Changes to a nanobody designed against ribosomal protein uL30

The target was bacterial large ribosomal subunit protein uL30, with this sequence: MWYLTDKKAKAMGKIRITQIRSQINRPKNQKLTLEALGLKKNQQSVEHEETPQIKGMVNKVKHLVKVENV

The starting nanobody, numbered sequentially along its chain, was: DVQLVESGGGLVQPGGSLRLSCAASGFTSSLLYMGWFRQAPGKEREFIGAINVIIGFTYYAVSEKGRFTISRDNSKNTLYLQMNSLRPEDTAVYYCAAQGRGSTDYSITTGMNYWGQGTLVTVSS

All the structures and outcomes described here were computed predictions, and none was measured in an experiment.

The first candidate, Y106I in CDR3, yielded a binder predicted to grip the target less firmly than the starting design. The tyrosine had rested against the target's G38, V46 and H48, with its backbone hydrogen-bonded to that of E47. With isoleucine the binder could not be placed reliably, so the new contacts were unknown, but a short, branched side chain probably covered this surface less well than a ring. The starting design remained the template, the best design so far and the basis for the next change.

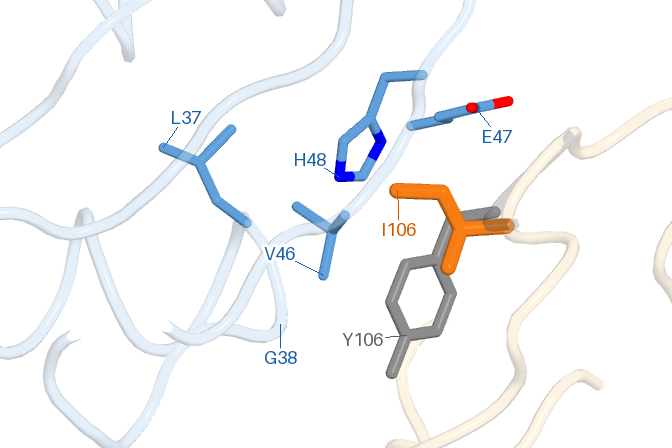
Y106I laid onto the earlier design's pose, with the old side chain in gray, the new one in orange and target residues L37, G38, V46, E47 and H48 in blue. These views use one predicted model apiece and draw its polar contacts as dashes; a bond that most other predictions lack is treated as absent in the text.

The binder with Y59Q, in CDR2, was expected to bind about as avidly as the template. The tyrosine had lain against the target's T51 and Q53. Glutamine kept both neighbours and made a hydrogen bond to T51, while the binder shifted on the target. The polar contact may have made up for the missing ring, but there was no net gain and the change was not kept.

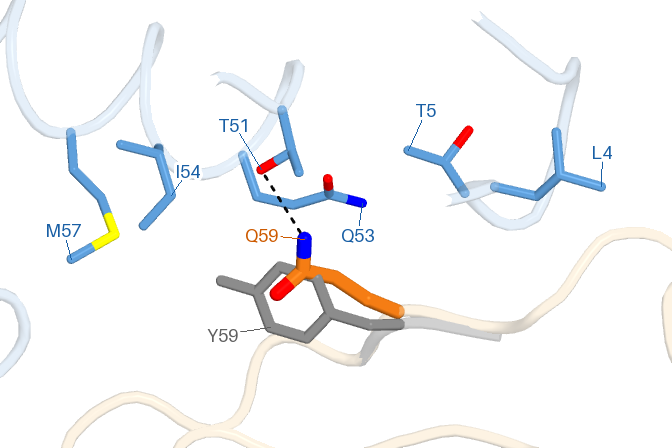
Y59Q among target residues L4, T5, T51, Q53, I54 and M57.

D105I, in CDR3, was predicted to raise affinity for the target. The aspartate had formed a salt bridge with the target's K14, but it also sat close to the negatively charged E47. Isoleucine gave up the bridge and packed against E47 instead. The likely reading was that repulsion between the two acids had cost more than the bridge returned. This candidate became the template.

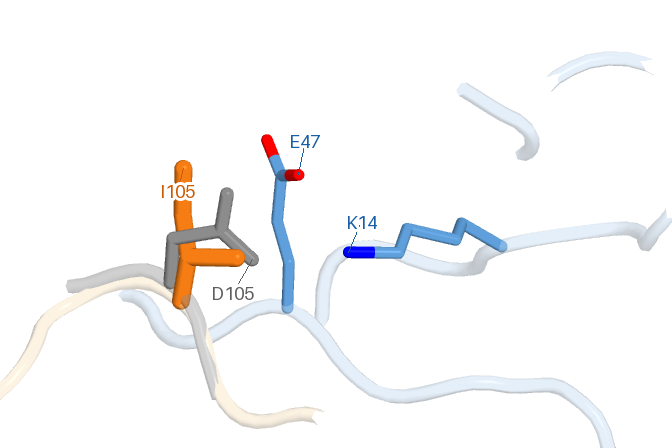
D105I with target residues K14 and E47.

As for I105K, the binder ended up with about the same predicted affinity as before. Lysine lay against the target's E47 as isoleucine had, and no salt bridge appeared despite the opposite charges. That such different side chains served equally suggested that the earlier gain came from replacing the acid with something able to rest on E47. The template kept I105.

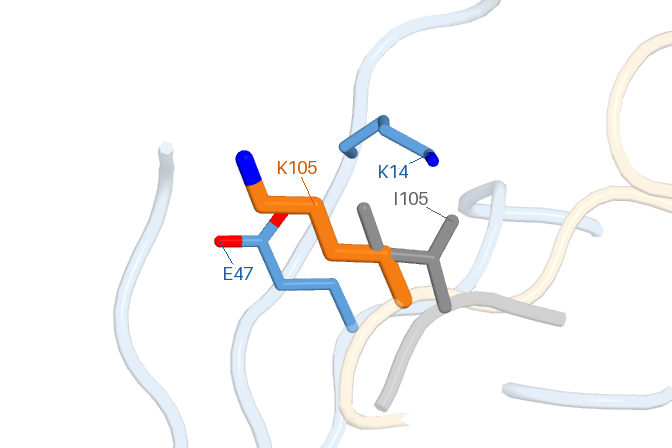
I105K beside the target's K14 and E47.

S103Y, also in CDR3, came out neutral for predicted affinity. The serine had only grazed the target's V46, and the much larger tyrosine did no more. Extra bulk generally helps only when it meets a surface, and this position seemed to have little within reach. Serine stayed.

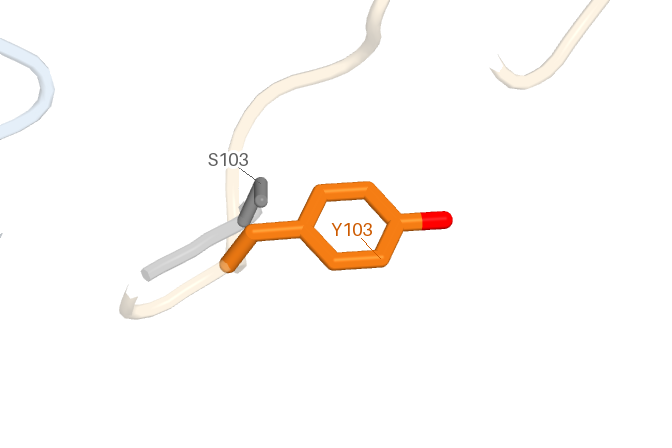
S103Y, with no target residue near enough to be drawn.

Y33D, in CDR1, gave a binder predicted to hold the target far less firmly than the template. The tyrosine had both packed against the target's H48 and hydrogen-bonded to it, whereas the aspartate variant had no dependable pose. Losing the ring, shortening the reach and introducing a charge that is costly to shield from water could all have contributed. The change was discarded.

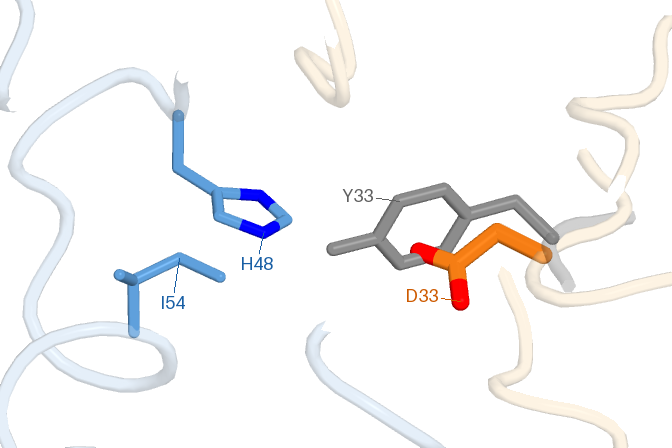
Y33D with the target's H48 and I54.

With Y106I, now made on the template carrying I105, the binder was expected to bind less avidly. This time its contacts could be read. Isoleucine preserved the backbone pairing with the target's E47 and still met V46 and H48, but it no longer reached G38. The binder's Y33 also lost its hydrogen bond to the target's H48. The tyrosine seemed to span more of this patch than isoleucine could, and it was retained.

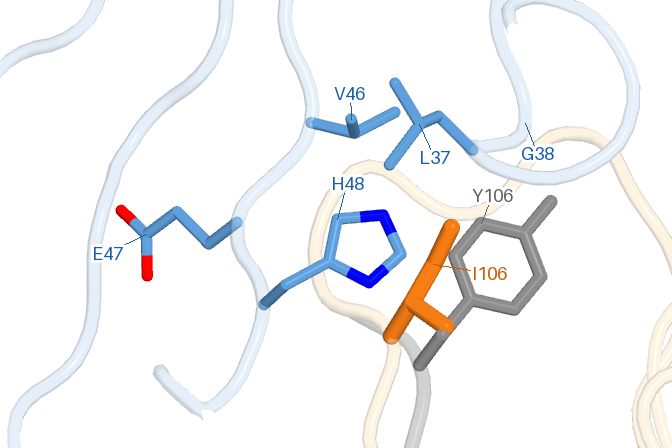
Y106I against target residues L37, G38, V46, E47 and H48.

I54R, in the binder's CDR2, was predicted to lower affinity sharply. The isoleucine had sat on E35 and A36 in a target helix. Arginine might in principle have paired with that glutamate, but no reliable arrangement of the complex emerged. A long, charged side chain was probably a poor match for the close, nonpolar contact that an alanine offers, and the template stood.

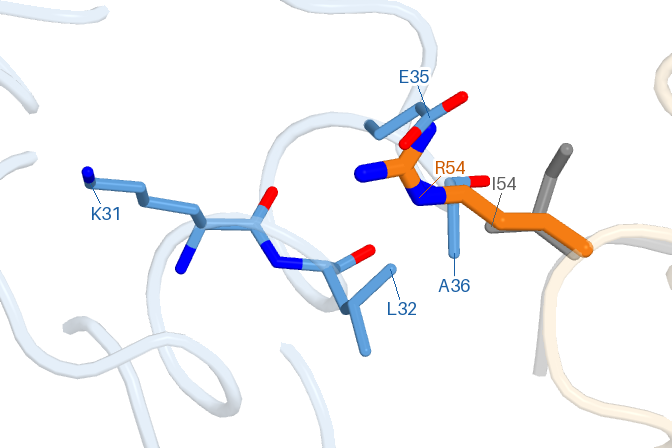
I54R laid onto the earlier design's pose, with target residues K31, L32, E35 and A36.

With I54Y at the same binder position, predicted binding ended up far worse than the template's. In place of isoleucine's fit against the target's E35 and A36, there was again no trustworthy pose. Since tyrosine is uncharged, charge alone could not account for both results. The simpler inference was that this spot on the helix had room for a compact aliphatic group and little more. Isoleucine was kept.

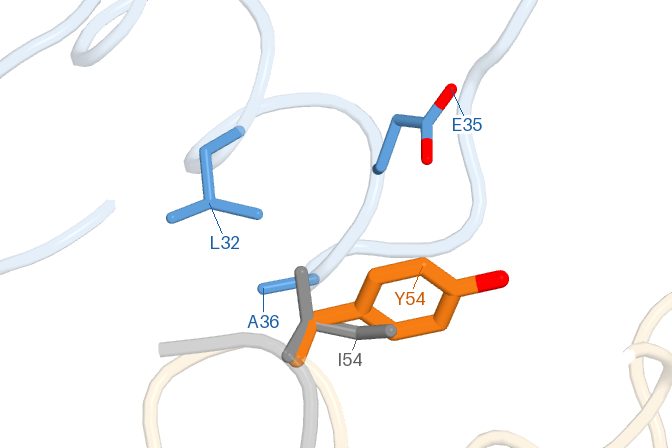
I54Y beside the target's L32, E35 and A36.

S107T, in CDR3, was computed to be affinity-reducing. The serine had hydrogen-bonded to the target's E49, while threonine merely brushed E49 and K14. Elsewhere, the binder's Y33 lost its hydrogen bond to the target's H48, and the binder's Y59 came away from the target's T51. Threonine still has a hydroxyl, so its extra methyl group presumably disturbed the local geometry. The change was not carried forward.

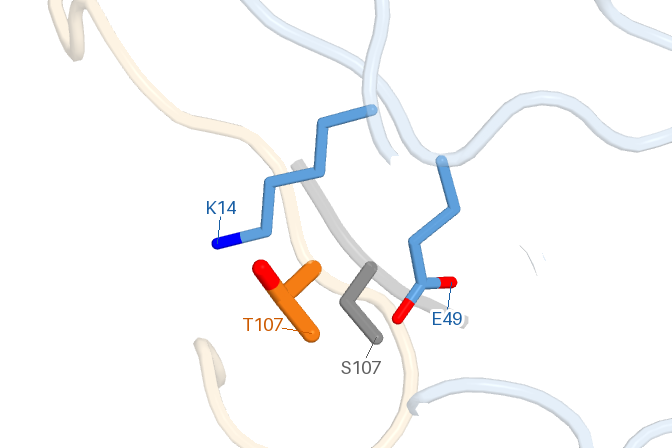
S107T with target residues K14 and E49.

Y106T produced a binder whose modelled grip was far weaker than the template's. The tyrosine had covered the target's G38, V46 and H48 and paired with the backbone of E47, but the threonine variant could not be positioned with confidence. Threonine is branched like isoleucine, yet smaller and more polar, so the larger penalty was consistent with a need for a broad packing surface here. Y106 stayed in the template.

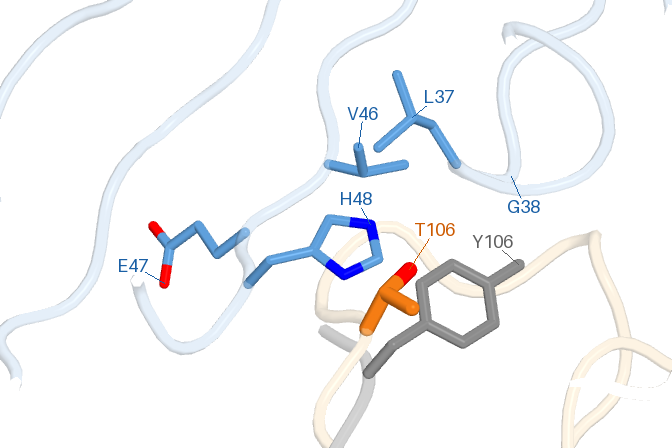
Y106T among the target's L37, G38, V46, E47 and H48.

The candidate with F57D, in CDR2, was expected to bind about as avidly as the template. Phenylalanine had leaned on the target's Q53 and M57, and aspartate kept only the contact with Q53. The contacts did not explain why so drastic a swap was tolerated, though it implied that the ring's contact with methionine added little overall. The template kept F57.

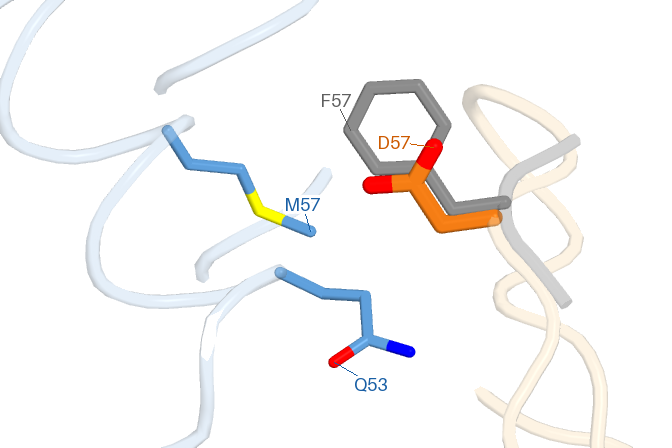
F57D next to target residues Q53 and M57.

T110E, in CDR3, was predicted to leave affinity essentially intact. The threonine had made no consistent contact with the target, whereas glutamate lay against the target's K10 and formed a salt bridge with it. Ion pairs at the edge of an interface often recover only what they cost in lost hydration and mobility, which may have been the case here. The change was not adopted.

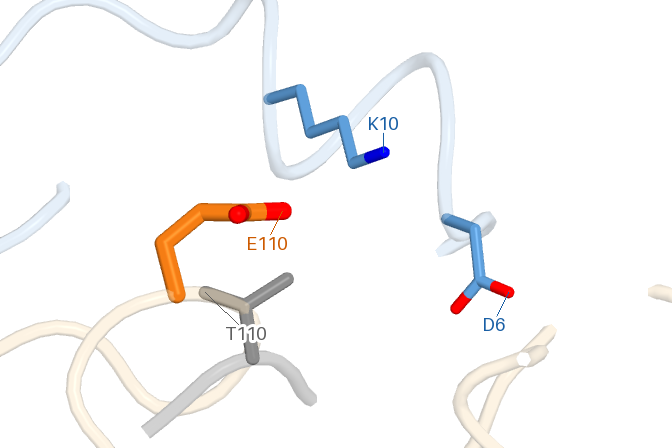
T110E with the target's D6 and K10.

As for I108L, in CDR3, modelled binding ended up about where it had been. Isoleucine had packed against the target's L4. With leucine that contact gave way to a hydrogen bond from the residue's backbone to the target's E49. The exchange appeared to be roughly even, and the template was unchanged.

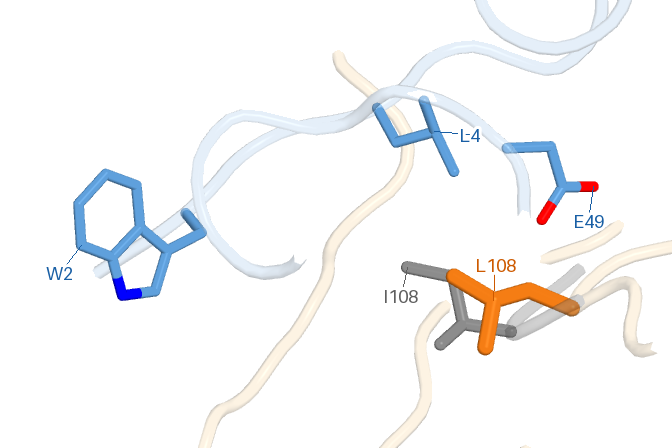
I108L near target residues W2, L4 and E49.

I108P was computed to be affinity-enhancing. Proline gave up isoleucine's packing on the target's L4 and only skimmed E49, and the hydrogen bond from the binder's Y33 to the target's H48 disappeared as well. The contacts therefore did not explain the gain. One possibility was that proline, which restricts the backbone as neither isoleucine nor leucine does, held CDR3 in a shape suited to the target strand beside it. This candidate, carrying both I105 and P108, became the template.

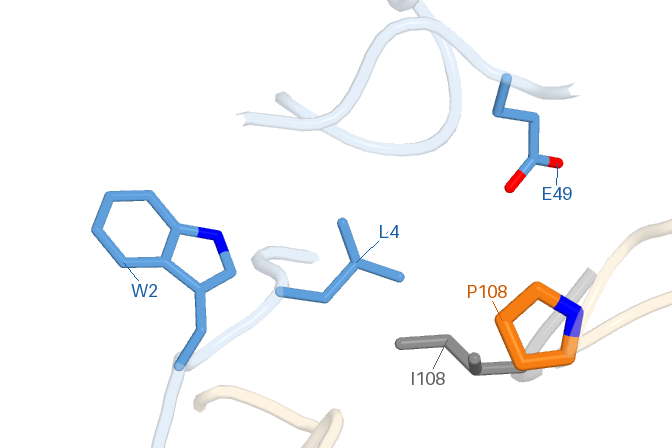
I108P with the target's W2, L4 and E49.

S107Y yielded a binder predicted to grip far less firmly than the new template. Serine's hydrogen bond to the target's E49 was lost, while tyrosine spread over K14, E47, H48 and E49 and hydrogen-bonded to E47. The binder's N52 also gained packing on the target's A36, and its T109 gained a hydrogen bond to the target's E49. The added contacts were thus a poor guide to the outcome. Taken with the threonine result, this suggested that the position needed a small side chain with a well-placed hydroxyl. Serine was retained.

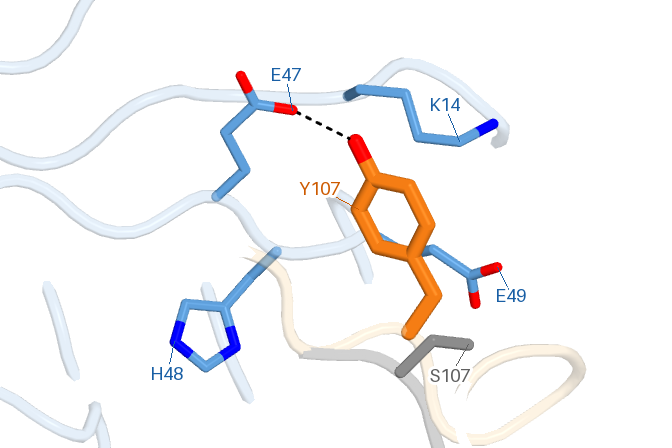
S107Y against target residues K14, E47, H48 and E49.

The binder with Y106I, made alongside I105 and P108, was expected to bind less avidly than the template. Isoleucine again kept the target's V46 and H48 and the backbone pairing with E47, and again fell short of G38. The binder's Y59 picked up packing on the target's L4 and a hydrogen bond to T51, apparently without making up the difference. The preference for tyrosine had now held on three different templates, and the change was dropped.

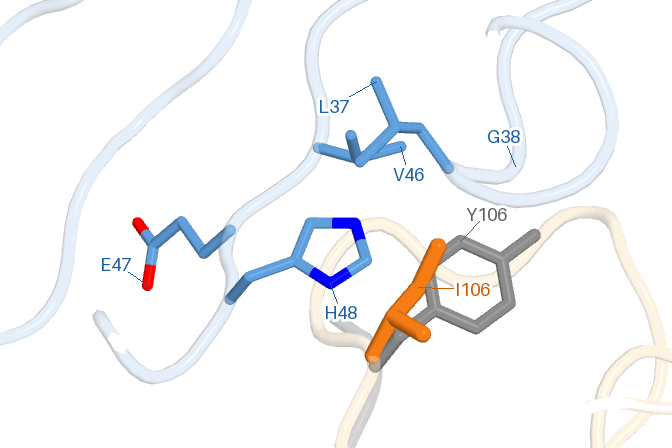
Y106I with the target's L37, G38, V46, E47 and H48.

The best design overall carried D105I and I108P. It was predicted to bind far better than the starting nanobody, although its interface was modelled with only moderate confidence. Its sequence was: DVQLVESGGGLVQPGGSLRLSCAASGFTSSLLYMGWFRQAPGKEREFIGAINVIIGFTYYAVSEKGRFTISRDNSKNTLYLQMNSLRPEDTAVYYCAAQGRGSTIYSPTTGMNYWGQGTLVTVSS

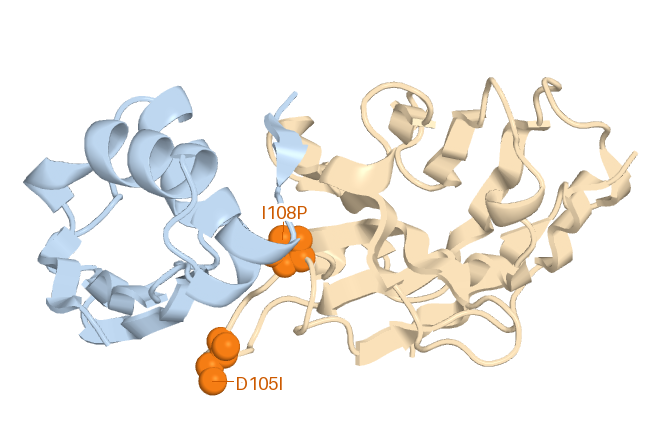
The whole final complex, with the target in pale blue, the binder in pale orange and the side chains changed by D105I and I108P as orange spheres.

Taken together, the predictions favored a binder whose CDR3 ran along the target strand from V46 to E49, with the backbones of binder residues T104 and Y106 paired to the target's E47. Within that loop they favored isoleucine or lysine over an acid at 105, the broad ring of tyrosine at 106, a small serine at 107 to bond with the target's E49, and proline at 108. Outside it they favored a compact, nonpolar isoleucine at binder position 54, against the target's E35 and A36. They also preferred tyrosine to aspartate at 33, although its hydrogen bond to the target's H48 was dispensable.

The rest of the final interface was less explored. The binder's L32, N52 and I55 gathered around the target's A36, its R101 formed a salt bridge with the target's E35, and the backbone of its T58 bonded to the target's Q53. Framework residues Y60, V62 and G66 met the target's N-terminal segment. None of these was changed, so their preferences remained unknown. Binder positions 57, 59, 103 and 110 each tolerated the one replacement tried, with no predicted benefit. What the predictions argued against was aspartate at 33 or 105, a smaller branched residue at 106, a long or bulky one at 54, and enlarging the serine at 107, even when the larger side chain touched more of the target.